# Side-chain changes in a nanobody against muconolactone Delta-isomerase

A phenylalanine on one helix of muconolactone Delta-isomerase, a protein from the Bacteroidota/Chlorobiota group, is the landmark of the site considered here: both CDR2 and CDR3 of the starting nanobody lean against it. All structures and binding effects described below are inferred by computation, and none has been measured.

Target sequence: MNCIQAILTIDIDNLPANFQEIIKEEQAKIAQWKEEGILENFFLRQSKNGAVIIFKNVSQEQVETHMTTLPLYPLRKSIEYFPLIKQF

Starting nanobody: QVQLVESGGGVVQPGRSLRLSCAASGFISSIGVMGWYRQAPGKQRELVASILINSGTANYADSVKGRFTISRDNSKNTMYLQMNSLKPEDTAVYYCAKADHVYRAVNYDYWGQGTQVTVSS

Computed backbone of the complex, before any changes:
């Protein structure tokens, strides 16, 4: 199965006052992707400042568009994309 | 593991002040949120105040705005709650809590044991 890995790093030095509300909305967006069947896995990074999101059933161009809809997208420091072939 | 220990509770008369401390030990992330919650007998636990660790931005419950102040001392890994103009309705067990990840800023990973605050004449 072909997947797209998105590695998201958040700019923790510039968190806005409404950050807790942004996180509530982010969690809802992630849950929506799971319900839509495009989320393979969601990991919190041990660095404490980001996530790894594994997408399925979508192209990298579609993943890039989906990532722009995240509430945390404006607070990003970086996003890296890696096409993957799932073995198991 | 993070451990949180509250202190500074006690019995005081209405109108007086108390300062609560929450000492954090173990591996302490510089990311996330810390908060104070309280629970009176027979009531649900409620948020009192929270603080974003990186920015120092604070949020308060309406019932304590203007009377309570949350702060941190980063050098000692300690959070404080300055409680002024205390009222009988502030009587509760006060708990500190910490979330240790940017994505868990509304979920708390660690809780202290609680410290009793009693406001009575």
């Amino acid at each position: 199965m072909n997947c797209i890995q998105a590695i998201l790093t958040i700019d923790i030095d510039n968190l806005p006052a409404n950050f807790q509300e942004i996180i509530k909305e982010e969690q809802a967006k992630i849950a929506q992707w799971k319900e839509e069947g495009i989320l393979e896995n969601f990991f919190l990074r041990q660095s404490k400042n980001g996530a790894v999101i594994i997408f399925k059933n979508v192209s990298q161009e579609q993943v890039e568009t989906h990532m722009t809809t995240l509430p945390l997208y404006p607070l990003r420091k970086s996003i890296e994309y890696f096409p993957l072939i799932k073995q198991f | 593991q993070v451990q949180l220990v509250e202190s500074g509770g006690g019995v005081v008369q209405p109108g007086r002040s108390l300062r609560l401390s929450c000492a954090a030990s173990g591996f302490i992330s510089s990311i996330g949120v810390m908060g104070w919650y309280r629970q009176a007998p027979g009531k649900q636990r409620e948020l009192v105040a929270s603080i974003l660790i990186n920015s120092g931005t604070a949020n308060y419950a309406d019932s304590v705005k203007g009377r309570f102040t949350i702060s941190r001392d980063n050098s000692k890994n300690t959070m404080y709650l300055q409680m002024n103009s205390l009222k009988p309705e502030d009587t509760a067990v006060y708990y500190c809590a910490k979330a240790d990840h940017v994505y868990r800023a509304v979920n708390y990973d660690y809780w202290g044991q609680g410290t009793q605050v009693t406001v009575s004449s």

Numbering runs sequentially along each chain and follows no antibody scheme. Initially, the binder's Leu52, Val102 and Ala105 surround that phenylalanine, Phe19. The binder's Tyr103 lies against a largely nonpolar target surface that includes Phe42, Leu44, Gly50, Ala51 and Leu72, while the target's Gln20 and Gln27 provide hydrogen bonds.

## His101Lys

Predicted affinity is far lower with His101Lys in CDR3. The original histidine rests against the target's Leu44 and Lys48 and hydrogen-bonds to the backbone of Arg45 and Gly50, whereas the variant cannot be placed reliably. A positive charge may be unwelcome so near Arg45 and Lys48. The starting sequence remains the working design.

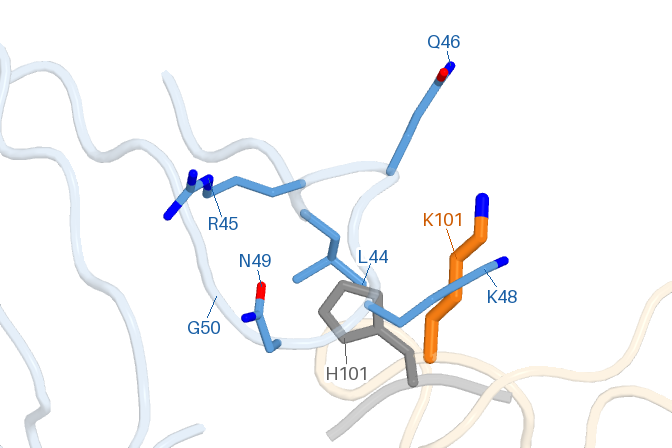
His101Lys laid onto the earlier pose, with the old side chain gray, the new one orange, and target residues including Leu44, Arg45 and Lys48 blue. Here and below, any dashes link polar atoms that lie close in one sampled model; only those that persist from model to model count as bonds in the text.

## Arg104Pro

Arg104Pro, also in CDR3, lowers predicted affinity sharply and is discarded. Arginine lies against the target's Leu44, but with proline no dependable binding arrangement emerges. Proline restricts the backbone and lacks an amide hydrogen, so it may distort the loop that presents the binder's Tyr103.

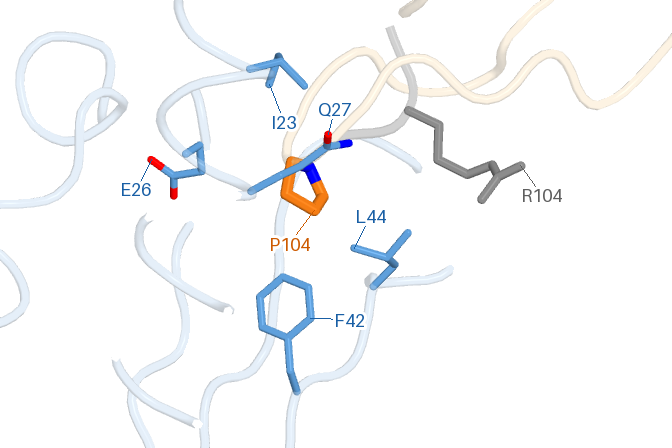
Arg104Pro superimposed on the earlier pose, with target Gln27, Phe42 and Leu44.

## Ser50Phe

The CDR2 variant Ser50Phe has much lower predicted affinity and is set aside. Serine hydrogen-bonds to the target's Gln20, and the variant's placement is uncertain. Phenylalanine cannot make that side-chain bond, and its ring is probably too large for the space.

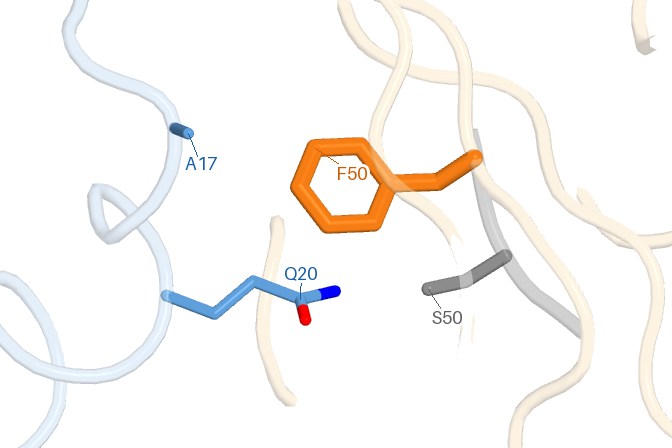
Ser50Phe beside target Ala17 and Gln20.

## His101Asn

With His101Asn, predicted affinity is higher, and the variant becomes the working design. Asparagine stays against the target's Lys48 but gives up histidine's contact with Leu44 and its bonds to the target backbone. Elsewhere, binder Ser29 gains a hydrogen bond to Lys48, and binder Val102 reaches the target's Leu15.

There are further losses, including the hydrogen bonds from binder Val102 to Lys48 and from binder Tyr103 to Glu26. The contacts alone therefore do not explain the gain, although a compact, neutral amide may let the loops settle more comfortably.

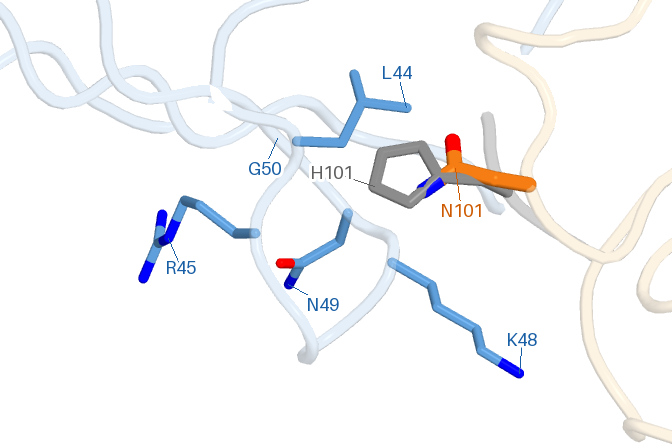
His101Asn among target Leu44, Arg45, Lys48 and Gly50.

## Asn101Tyr and Arg104Gly

Combining Asn101Tyr with Arg104Gly gives far lower predicted affinity, and neither is retained. The replaced residues touch the target's Lys48 and Leu44, respectively, while the variant has no trustworthy docked position. Tyrosine may crowd the site and glycine may loosen CDR3, but their effects cannot be separated.

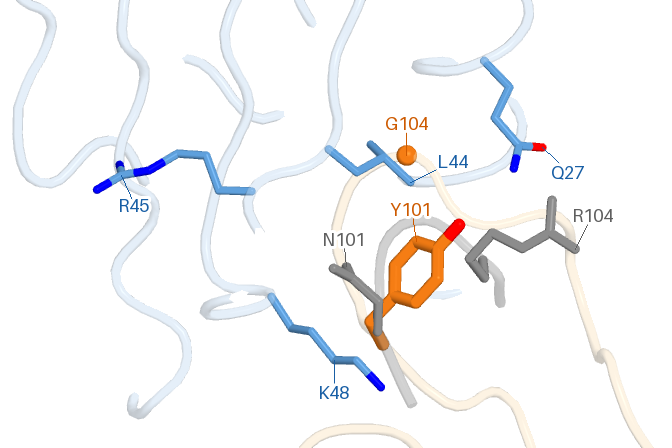
Asn101Tyr and Arg104Gly with target Gln27, Leu44, Arg45 and Lys48.

## Ile31Val and Ser55Thr

Ile31Val in CDR1 and Ser55Thr in CDR2 together raise predicted affinity, and both enter the working design. Valine preserves isoleucine's contacts with the target's Ile12 and Lys48. Threonine settles against the target's Asp13, which serine only grazes, and binder Ser50 gains contact with Phe19. Threonine's extra methyl group could improve the fit, though neither mutation is tested alone.

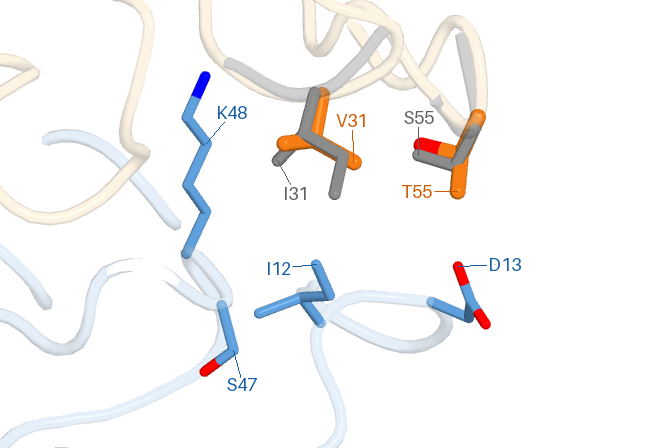
Ile31Val and Ser55Thr near target Ile12, Asp13 and Lys48.

## Asn59Ser

Asn59Ser in CDR2 leaves predicted affinity about the same, so asparagine stays. Both side chains hydrogen-bond to the backbone of the target's Ala17 and touch Phe19, but serine loses the contact with Gln20. That contact appears dispensable when the others survive.

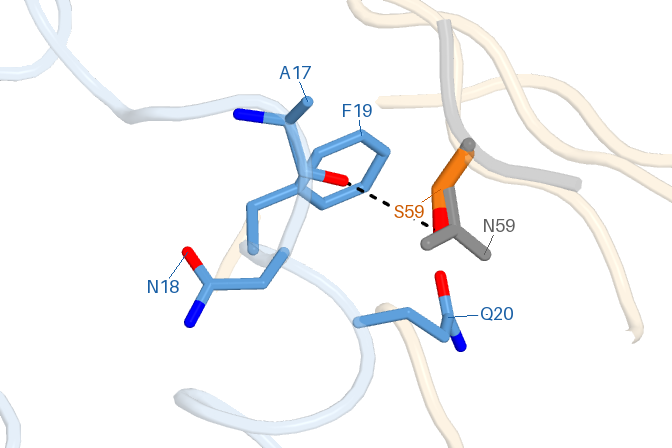
Asn59Ser alongside target Ala17, Phe19 and Gln20.

## Thr57Leu and Tyr103His

Predicted affinity falls steeply when Thr57Leu in CDR2 accompanies Tyr103His in CDR3, and the pair is dropped. In the working design, threonine meets the target's Ala17, while tyrosine nestles among Ile10, Phe42, Leu44, Gly50, Ala51 and Leu72 and bonds through its backbone to Gln27. The variant's contacts cannot be assigned with confidence. A smaller, more polar histidine plausibly fills this hydrophobic patch poorly, but the leucine may also contribute.

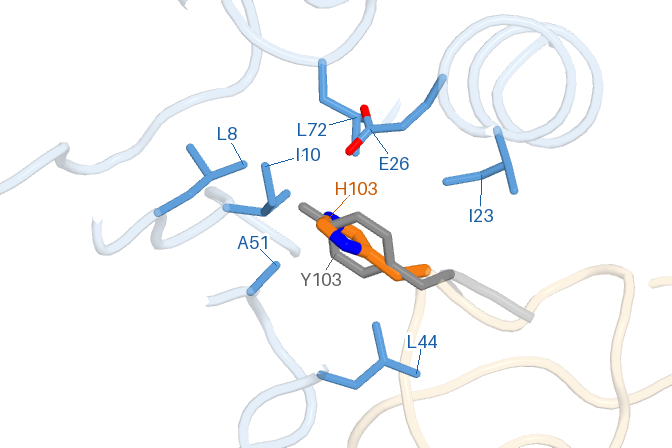
Tyr103His with target Ile10, Leu44, Ala51 and Leu72.

## Thr55Tyr

Thr55Tyr yields much lower predicted affinity, so threonine is kept. Tyrosine still touches the target's Asp13, and binder Tyr103 gains contact with Glu26. However, binder Asn54 loses its hydrogen bond to the Ile12 backbone, and binder Ser50 parts from Phe19. The bulky ring seems to displace CDR2.

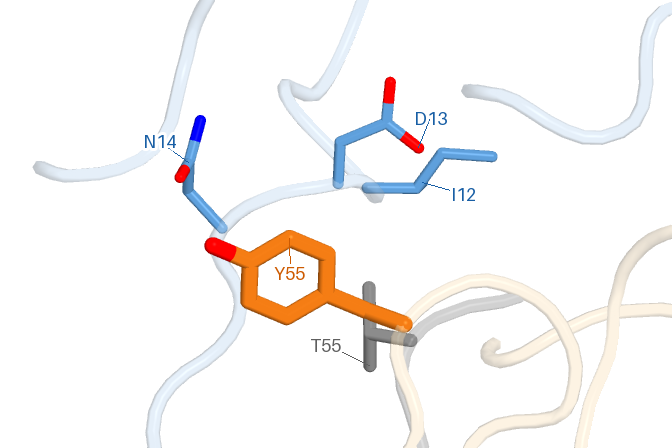
Thr55Tyr next to target Ile12, Asp13 and Asn14.

## Ser50Leu and Ile51Tyr

For Ser50Leu with Ile51Tyr, predicted affinity is far lower, and the working design is unchanged. Serine touches the target's Phe19 and bonds to Gln20, while isoleucine only brushes Phe19. No convincing complex is modelled for the variant. As with Ser50Phe, a larger nonpolar group replaces the hydroxyl, which suggests a shared cause, although the new tyrosine could be disruptive too.

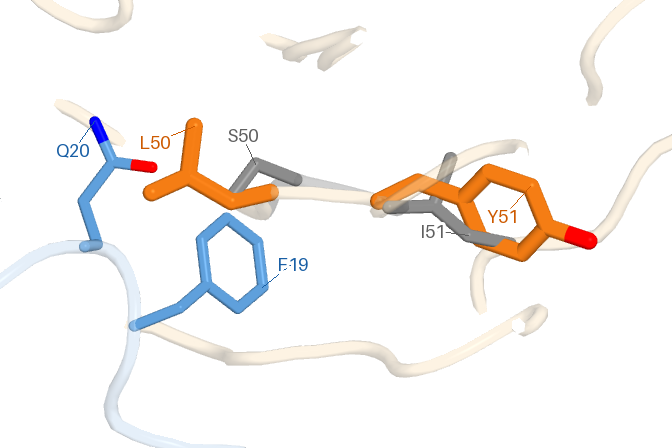
Ser50Leu and Ile51Tyr overlaid on the earlier pose, with target Phe19 and Gln20.

## Tyr108Met

Tyr108Met in CDR3 brings higher predicted affinity and is carried forward. Tyrosine makes only glancing contact with the target's Gln20, and methionine has no persistent partner on the target. Direct contacts do not account for the improvement, which might arise within the binder's own loop.

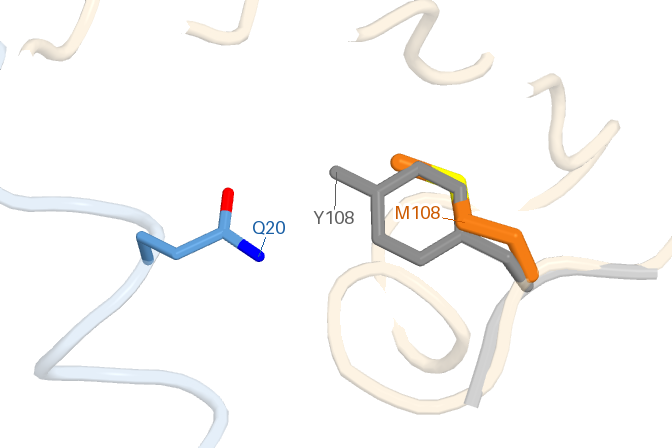
Tyr108Met and target Gln20.

## Asn101Leu

Predicted affinity is lower with Asn101Leu, which is not adopted. Leucine keeps the contact with the target's Lys48 and adds Leu44, but binder Arg104 loses its hold on Leu44. Binder Tyr103 also exchanges the target's Gly50 and Leu72 for Glu26 and Gln27. The added hydrophobic contact apparently comes at the expense of its neighbours' fit.

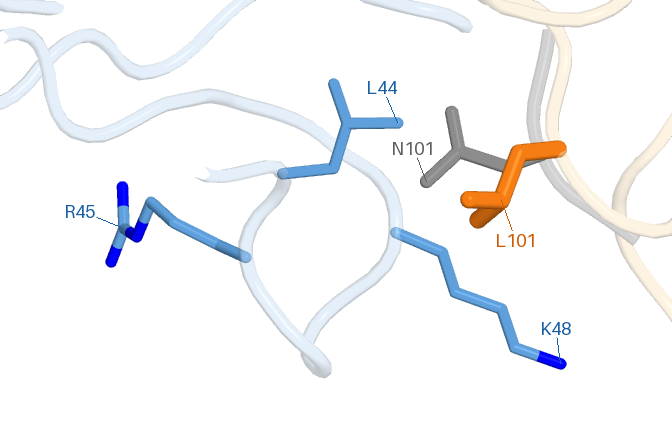
Asn101Leu facing target Leu44, Arg45 and Lys48.

## Asn101Thr

Asn101Thr also lowers predicted affinity, leaving asparagine in place. Threonine likewise touches the target's Lys48, but binder Tyr103 loses contact with Phe42. Being small and polar is evidently insufficient here, perhaps because branching near the backbone shifts the loop.

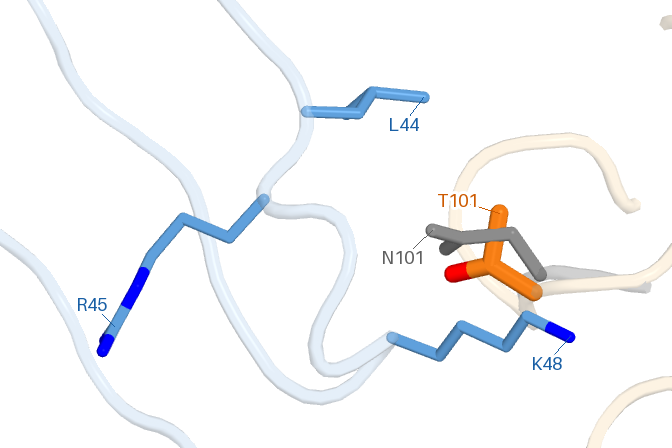
Asn101Thr with target Leu44, Arg45 and Lys48.

## Ala58Tyr

The CDR2 mutation Ala58Tyr makes predicted affinity far lower and is rejected. Alanine skims the target's Ala17 and Phe19, and tyrosine skims only Ala17. Meanwhile, binder Asn59 loses its bond to the Ala17 backbone, and binder Val102 separates from Ile23. The cost is probably indirect, arising as the binder accommodates the ring.

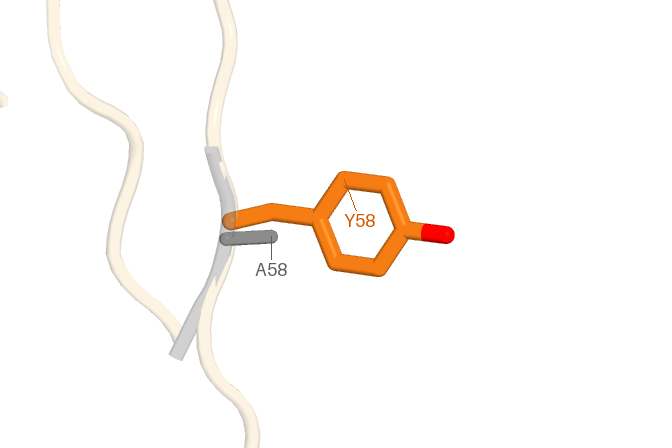
Ala58Tyr, with no target residue near enough to be drawn.

## Val106Gly

Predicted affinity is essentially unchanged by Val106Gly in CDR3, and the working design keeps valine. Valine lies along the target's Ile23, Lys24 and Gln27, whereas glycine makes no lasting contact. The backbone bond from binder Ala105 to Gln20 also disappears. The contacts leave unexplained why these losses cost so little.

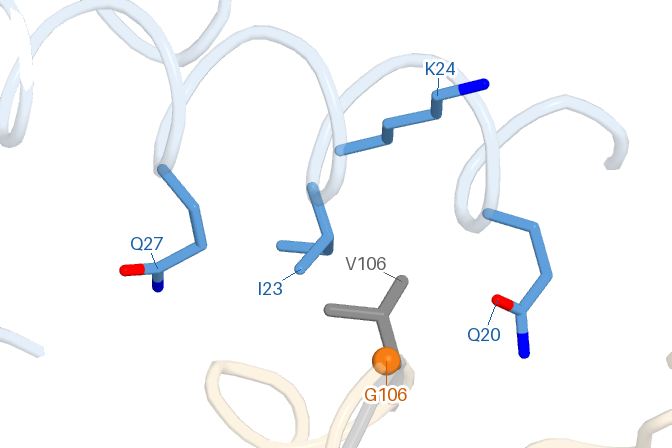
Val106Gly beside target Gln20, Ile23, Lys24 and Gln27.

## Ser29Asp

Ser29Asp in CDR1 has about the same predicted affinity as the working design and is not taken up. Serine's hydrogen bond to the target's Lys48 becomes a salt bridge. The added attraction may be offset by the cost of stripping water from the charged groups.

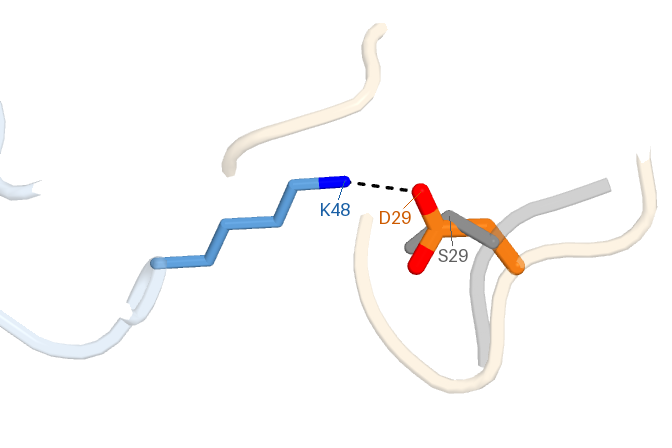
Ser29Asp and target Lys48.

## The design with Ile31Val, Ser55Thr, His101Asn and Tyr108Met

The best design overall carries Ile31Val, Ser55Thr, His101Asn and Tyr108Met. Its predicted affinity is far higher than that of the starting nanobody, and its interface is modelled with confidence.

Final nanobody: QVQLVESGGGVVQPGRSLRLSCAASGFISSVGVMGWYRQAPGKQRELVASILINTGTANYADSVKGRFTISRDNSKNTMYLQMNSLKPEDTAVYYCAKADNVYRAVNMDYWGQGTQVTVSS

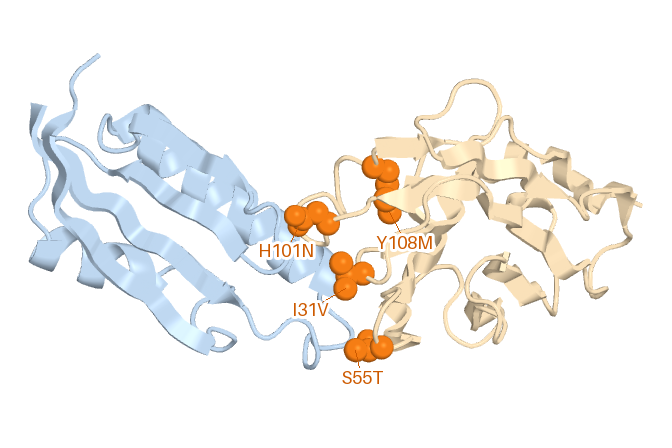
The whole final complex, with the target pale blue, the binder pale orange, and side chains that differ from the start as orange spheres.

The predictions favor a binder that covers the target's nonpolar surfaces and borders them with compact polar groups. In CDR3, the aromatic Tyr103 occupies the patch around the target's Phe42, Leu44 and Leu72, supported by Arg104 against Leu44 and Val102 against Leu15 and Ile23. The binder's Val33 and Leu52 cover Phe19. In CDR2, Ser50 bonds to the target's Gln20, while Asn54 and Asn59 bond to the backbone at Ile12 and Ala17.

Among the residues tried, the predictions prefer asparagine at binder position 101, methionine at 108, and valine at 31 paired with threonine at 55. Positions 29, 59 and 106 tolerate the substitutions examined without benefiting from them. The predictions argue against bulky side chains at 50, 55 and 58, lysine at 101 and proline at 104. Histidine at 103 and glycine at 104 also warrant caution, although each is tested only alongside another mutation.